The target is a TenpIN family toxin from an Actinobacillus type III toxin-antitoxin system, possibly a single domain of it: MLVKILGCDFAIPLHSNIKKGFILGINQETGIKHGLDYLKAICITDKTKYIGDRYYLKERQEFNKINNAQKHIIQEFEKFVKKYIKAVQEQNENILRTNYRNTTLVYYHHLLGITTK

The starting design is a 66-residue minibinder: MSDEEIRKILSEKAEEHNKKLGGKLSEEELKEAVDYGMDAVKSGLSLEVAIENSSSWMDYKNDEKN

Computed backbone of the complex, before any changes:
């Protein structure tokens, strides 16, 4: 899912076994959740290479469900990223190690306007 | 099932989940969680998945308070 927030373009991937994101389904036997994985969002600098027709077409059958919830997902993802930025600025290591463990957002500090050492 | 009945179920589940978390979420935060679940239902997701989205939202809000 492509989302524009905070002046940045993000691709939110569809993954199995997500920890933070928009849940599309739950495996009844395992309890494993799948959906849009906010922790693994990728900031896109060249949309044409990432959002190529193959990727978009492959997800078409789930596109309708995501598209119907698009406004809500954008709002929640923006809050998720803003709270990440605040946690980094405040050096809140407890939140970073729990809520943002292994997030790809660490690679985009310069694009998010975070001046860290 | 009507929107009113769905919202009632989501509200009951949100209050139940808040108790499990220690009762720290405000009425406004619970309403936000219910609204999130309602949006999931209106998007074509099952009530079970909508409840899970509301609970996940509440877990996130609760972690901020700790």
């Amino acid at each position: 899912m492509l989302v524009k927030i905070l002046g940045c373009d993000f691709a939110i991937p569809l993954h199995s076994n997500i920890k933070k994101g928009f849940i599309l389904g739950i495996n009844q036997e395992t309890g494993i959740k799948h959906g849009l994985d906010y922790l693994k969002a990728i900031c896109i600098t060249d949309k044409t290479k990432y959002i190529g027709d193959r990727y978009y077409l492959k997800e078409r059958q789930e596109f309708n469900k995501i598209n119907n919830a698009q406004k809500h997902i954008i709002q929640e993802f923006e809050k998720f990223v803003k709270k990440y930025i605040k946690a980094v600025q405040e050096q809140n290591e407890n939140i970073l190690r729990t809520n943002y463990r292994n997030t790809t957002l660490v690679y985009y500090h310069h694009l998010l306007g975070i001046t860290t050492k | 099932m009507s929107d009113e009945e769905i919202r009632k179920i989501l509200s009951e589940k949100a209050e139940e989940h808040n108790k499990k978390l220690g009762g720290k979420l405000s009425e406004e935060e619970l309403k936000e969680a219910v609204d999130y679940g309602m949006d999931a239902v209106k998007s074509g997701l099952s009530l079970e998945v909508a409840i899970e989205n509301s609970s996940s939202w509440m877990d996130y809000k609760n972690d901020e308070k700790n």

The site pairs a strand region, including target F22, I23, I26 and K33, with a helical face running from K65 to K83. From binder helix 2, Y36 lies against target F22, H72 and E76, while D39 and S43 hydrogen-bond to target H72 and the A69 backbone. Binder L45, in the following loop, and V49, E52 and N53, in helix 3, cover the strands; W57 and Y60 reach target E76 and F80.

All structures and binding changes here are computed, not measured. Each variant is built on the baseline, the best design up to that point, and compared with it.

The first variant combines Y36R and V49A, and predicted binding is diminished. The changes take an aromatic ring away from target F22 and H72 and trim a side chain that covers target I23 through I26. No reliable pose emerges, and the two effects cannot be separated.

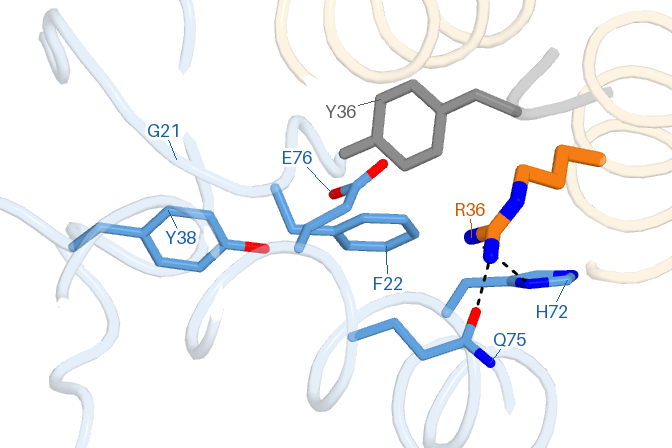
Y36R near target F22, H72 and E76, with the old side chain gray, the new one orange and target residues blue. Each close-up shows one of several predicted models, with close polar atoms joined by dashes; some don't hold up in repeat predictions, and the text doesn't count them.

With E52V and N53Y included, the binder is expected to underperform the baseline. E52 had a salt bridge to target K33, and N53 a hydrogen bond to the target I23 backbone. Valine cannot pair with lysine, and tyrosine may be too large to lie so close to a strand, though the modelled complex is too uncertain to confirm this.

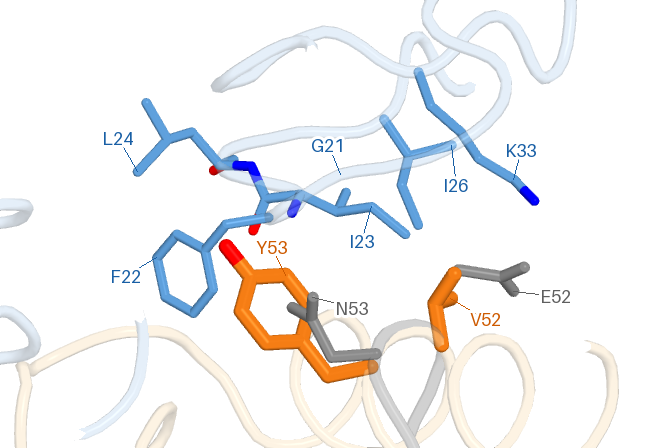
N53Y and E52V overlaid on the baseline pose, near target F22, I23, I26 and K33.

The sequence containing A40Y is predicted to bind more loosely. A40, in helix 2, has no steady target contact, and the tyrosine version finds no dependable placement. A second large ring one turn from binder Y36 may crowd this face.

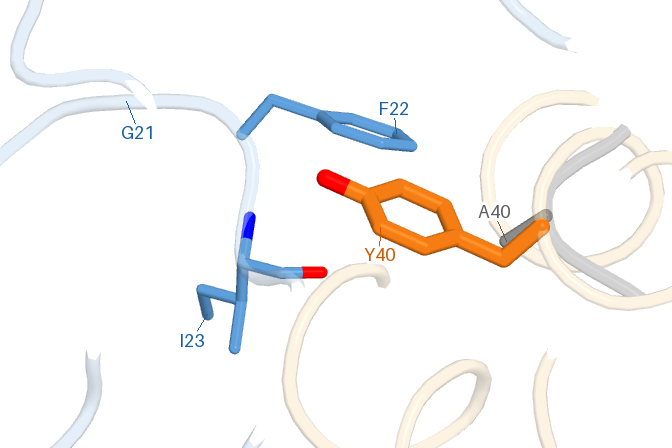
A40Y overlaid on the baseline pose, near target G21, F22 and I23.

S43G is predicted to improve binding greatly. The serine's hydrogen bond to the target A69 backbone disappears, and glycine only grazes target N64, K65 and N68. Farther away, the backbone of binder W57 gains a hydrogen bond to target E76, and binder Y60 meets target Y38. Removing a side chain at the end of helix 2 may let the whole binder settle differently. S43G enters the baseline.

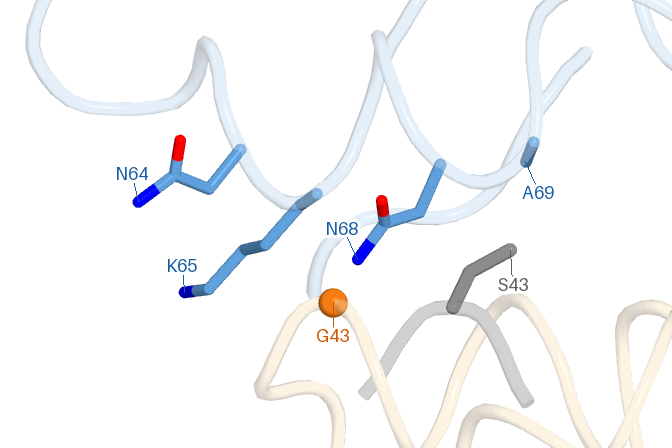
S43G beside target N64, K65, N68 and A69.

With E52V alone in place, the target is engaged less well in the prediction. Valine keeps the contact with target I26 but gives up the salt bridge to K33, apparently without compensation in this background.

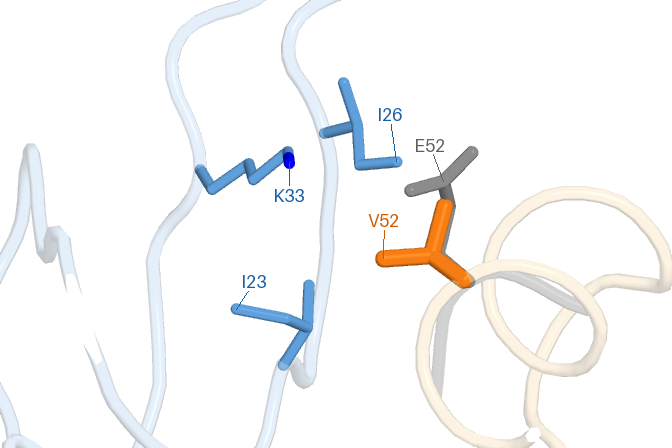
E52V beside target I23, I26 and K33.

The variant carrying Y36R and D39H loses much of its predicted affinity. Y36 had rested on target F22, A69 and H72, while D39 only brushed the target helix. Losing the ring may leave helix 2 short of packing, but no trustworthy pose is available to check.

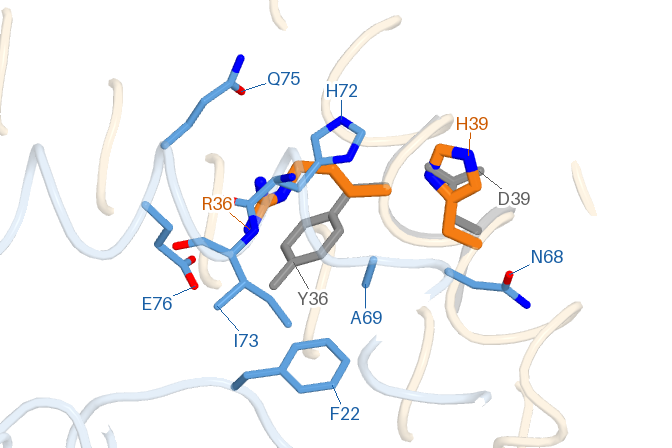
Y36R and D39H overlaid on the baseline pose, near target F22, N68, H72 and E76.

Y36R is next paired with A40Y, and predicted binding is enhanced. Y40 takes over the packing on target F22, A69 and H72 and hydrogen-bonds to E76. R36 forms a salt bridge with target E76 and hydrogen bonds to H72 and Q75. The contacts that binder W57 and Y60 had gained with S43G are lost.

Both changes appeared in weaker variants earlier, so they seem to work as a pair: arginine makes room and complements an acidic residue, while the new tyrosine replaces the ring it removes. Both are carried forward.

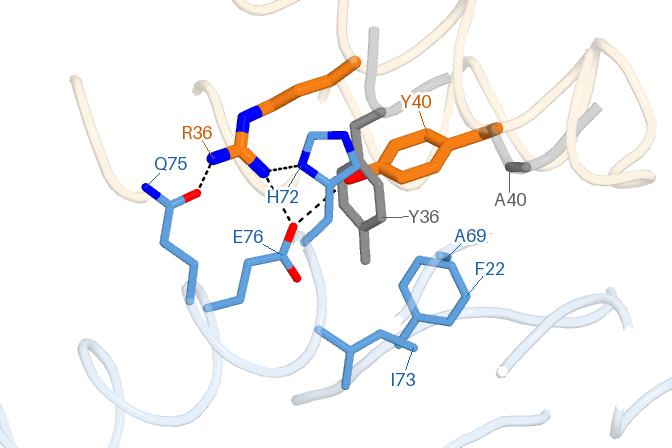
Y36R and A40Y beside target F22, A69, H72, Q75 and E76.

With E52Y included, the binder is expected to fall far behind the baseline. The glutamate's contact with target I26 and salt bridge to K33 give way to ring packing on I23 and K33. The lost charge may contribute, but the ring's bulk could also suit this strand surface poorly.

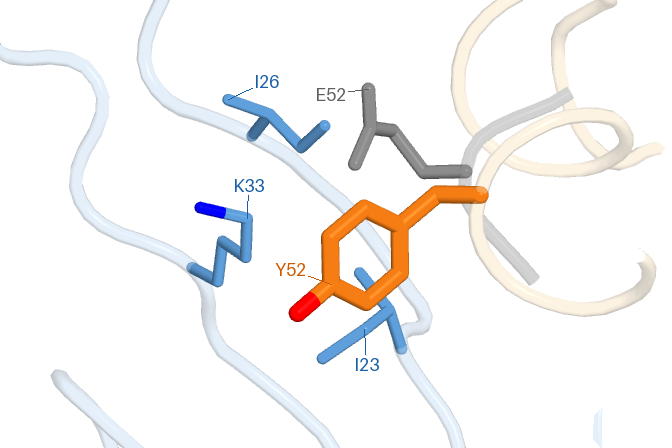
E52Y beside target I23, I26 and K33.

The sequence containing D39H, V49A and Y60F binds more tightly in the prediction. H39 trades the aspartate's hydrogen bond to target H72 for packing and backbone hydrogen bonds with N68. A49 touches only target I26, where valine spanned I23 through I26. F60 stays on target F80 and packs against K83, losing a backbone hydrogen bond there. Binder E64 also gains a salt bridge to target K79, and Y40 shifts its hydrogen bond from target E76 to H72. All three changes join the baseline, and none can be credited individually.

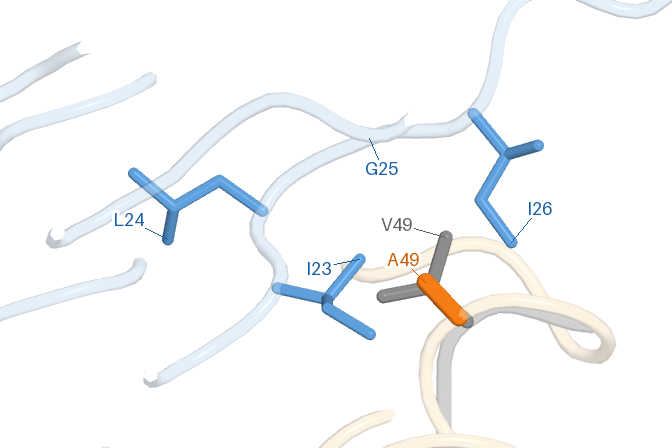
V49A beside target I23, L24, G25 and I26.

R36N together with E52V is predicted to impair binding severely. N36 still packs on and hydrogen-bonds to target H72, and V52 still touches I23, but the salt bridges to target E76 and K33 both vanish. This variant cannot show which loss matters more.

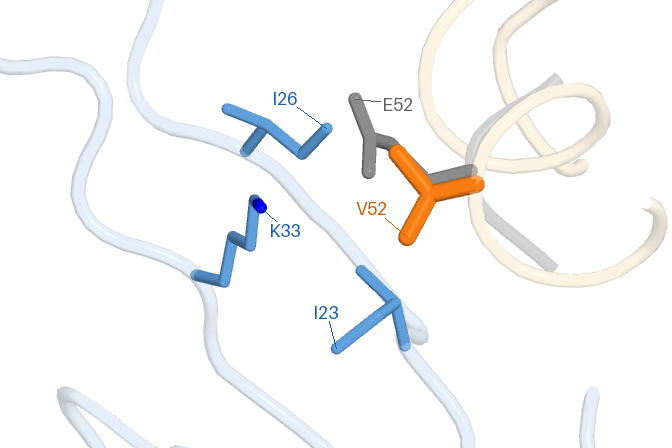
E52V beside target I23, I26 and K33.

With M58Q in place, the modelled binder engages the target better than the baseline does. Neither residue at this helix 3 position makes steady target contact. Binder W57 gains packing on target E76 and K79, and H39 on H72, while R36 loses its hydrogen bond to H72 and F60 its contact with K83. The effect is presumably indirect, and the contacts do not settle its cause. M58Q is carried forward.

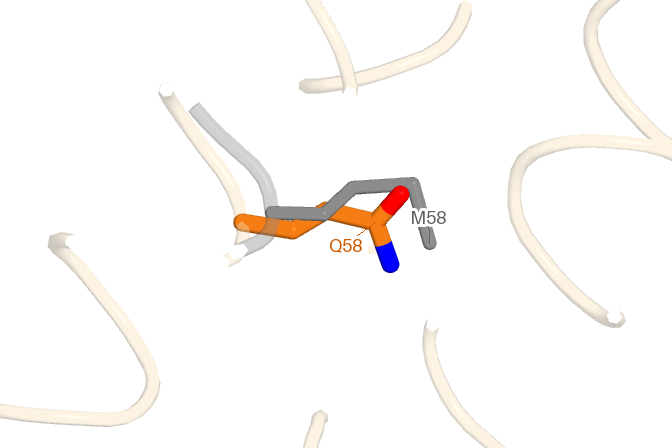
M58Q, with no target residue close enough to be drawn.

The E52V variant of this newer baseline roughly keeps its predicted affinity. The salt bridge goes again, but valine now packs on both target I23 and K33, perhaps making up the difference. The value of that charge pair thus seems to depend on the surrounding design. The baseline retains E52.

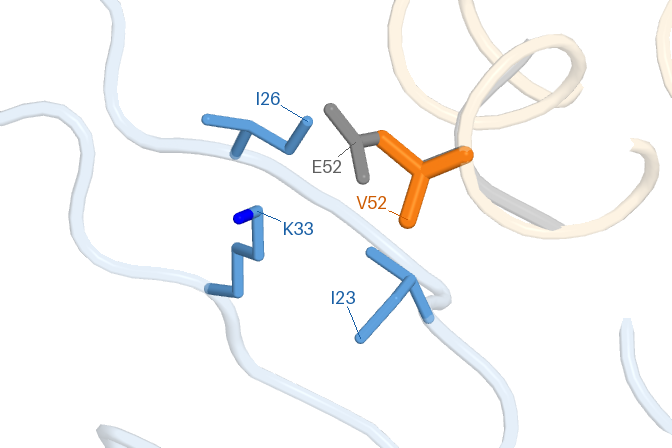
E52V beside target I23, I26 and K33.

A49K and E64R are introduced together, and predicted binding is sharply diminished, with no credible pose. A long, charged side chain replaces the alanine against hydrophobic target I26, and arginine replaces the glutamate paired with target K79. Poor fit and charge repulsion are both plausible causes.

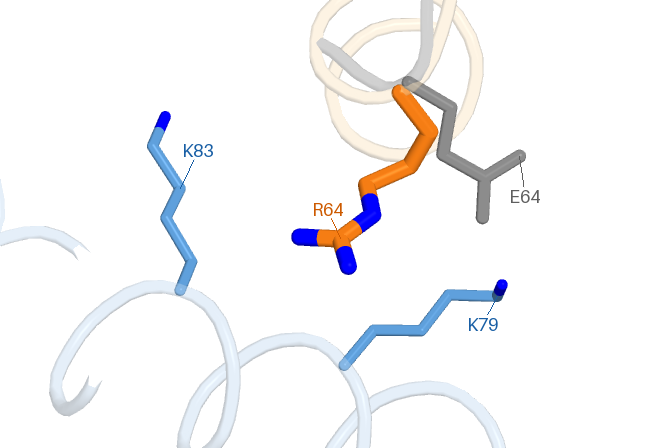
E64R overlaid on the baseline pose, near target K79 and K83.

With N53S, W57M and E64Q included, the binder is expected to trail the baseline by a wide margin. Serine may be too short for the hydrogen bond to the target I23 backbone, methionine lacks the broad ring that covered target Q75, E76 and K79, and glutamine cannot form the salt bridge with K79. The binder cannot be placed reliably, so the share of each is unknown.

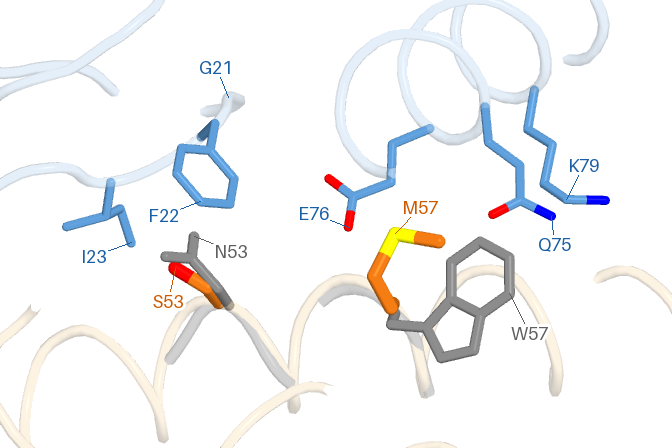
W57M and N53S overlaid on the baseline pose, near target F22, I23, E76 and K79.

The sequence containing N53D and D63Q is predicted to bind far more loosely, and its placement is uncertain. Aspartate has nearly the shape of asparagine but cannot donate a side-chain hydrogen bond, which may matter against the target I23 backbone. D63Q also removes the charge paired with target K83.

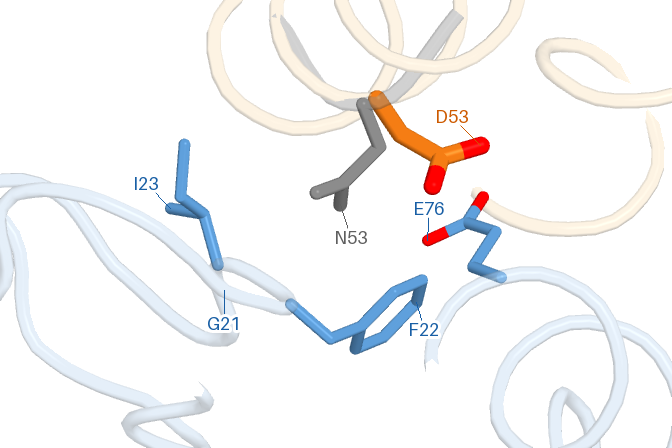
N53D overlaid on the baseline pose, near target F22, I23 and E76.

R36H with N53M is predicted to impair binding heavily. Histidine is shorter than arginine and mostly neutral, a poor substitute opposite target Q75 and E76. Methionine has no amide to offer the target I23 backbone. These remain chemical inferences, since the model settles on no pose.

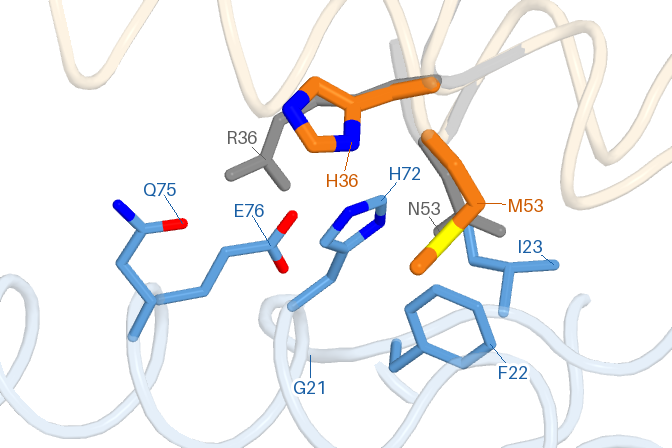
N53M and R36H overlaid on the baseline pose, near target I23, H72, Q75 and E76.

With H39Q, Y40V and L45I in place, predicted engagement is much worse than the baseline's. Q39 keeps none of the histidine's contacts with target N68 and H72. V40 still reaches target F22 but no longer A69 or H72. I45 preserves the leucine's packing on target F22 and K65 and adds L24, so the weakened hold of helix 2 is the likelier explanation.

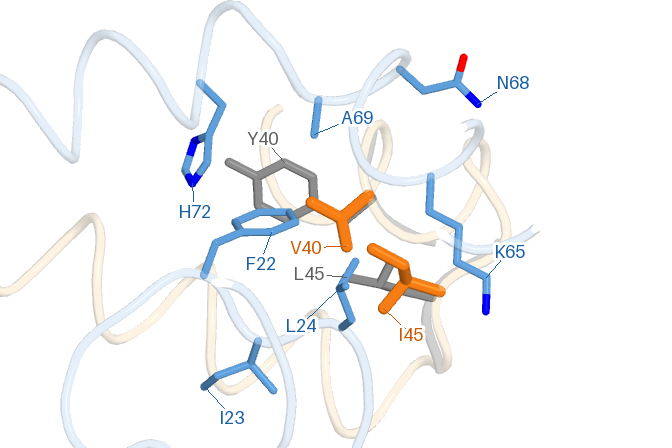
L45I and Y40V beside target F22, L24, K65, A69 and H72.

The variant with R36N alone loses a great deal of predicted affinity. Arginine packed on target H72, hydrogen-bonded to Q75 and paired with E76; asparagine scarcely reaches H72. Binder H39 also loses a hydrogen bond to target N68, and W57 its packing on K79. Length and positive charge both appear useful here, and this change could account for much of the earlier loss with R36N and E52V.

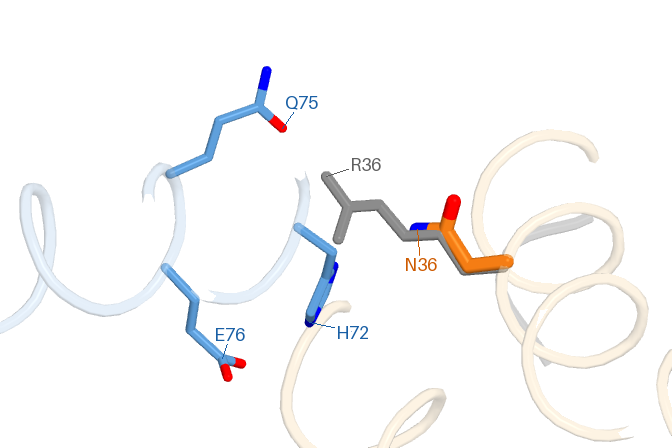
R36N beside target H72, Q75 and E76.

R36Q, L45H and E64K are combined, and predicted binding is greatly diminished. Glutamine drops the charge facing target E76, histidine puts a polar ring where leucine met target F22 and K65, and lysine faces the like charge of target K79. Any of these could contribute, and no convincing pose distinguishes them.

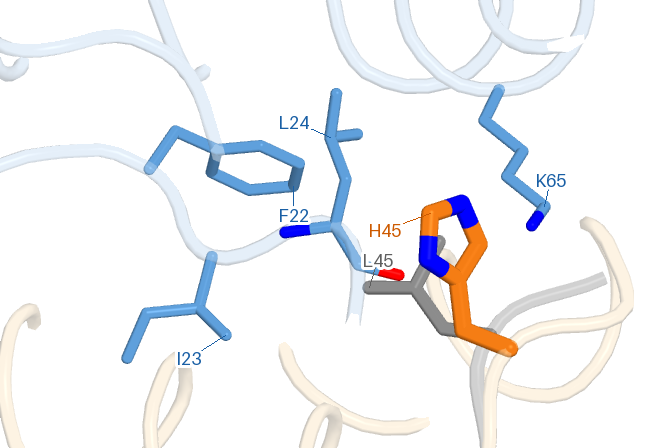
L45H overlaid on the baseline pose, near target F22, I23, L24 and K65.

The best design overall carries Y36R, D39H, A40Y, S43G, V49A, M58Q and Y60F. It is predicted to bind far better than the start, with a confidently modelled interface: MSDEEIRKILSEKAEEHNKKLGGKLSEEELKEAVDRGMHYVKGGLSLEAAIENSSSWQDFKNDEKN

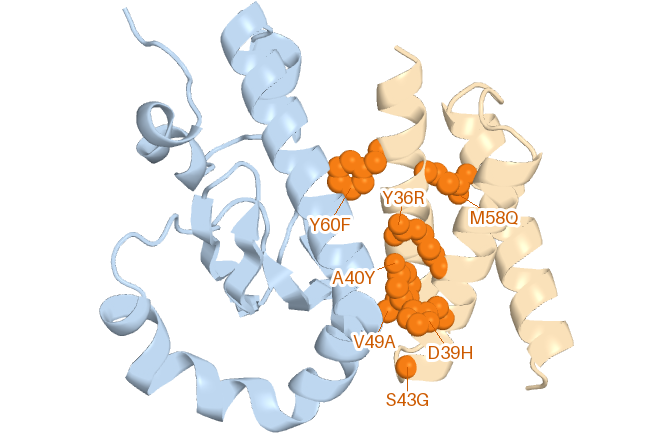
The final complex, with the target pale blue, the binder pale orange and side chains that differ from the start as orange spheres.

The predictions favor a binder whose helix 2 holds the target's helical face with arginine at 36, opposite Q75 and E76, and tyrosine at 40, across F22, A69 and H72. These two are best introduced together. Histidine at 39 meets target N68, though it is never tested alone. Glycine at 43 and glutamine at 58 each help as single changes, despite little or no direct contact.

Along the target strands, the favored design has an aliphatic residue at 45, alanine at 49 and asparagine at 53 for the I23 backbone. Every replacement of N53 fares worse, although always alongside other changes. Glutamate is the safest choice at 52, with valine tolerated in one background. Farther along helix 3, aromatic residues at 57 and 60 cover target E76, K79 and F80, while acidic residues at 63 and 64 pair with target K83 and K79; the support for these comes from contacts and combined changes.

The predictions argue against shortening or neutralizing R36 and against a bulky ring at 52. More tentatively, they discourage shrinking Y40 or W57, placing lysine at 49 and turning position 64 positive opposite the target's lysines.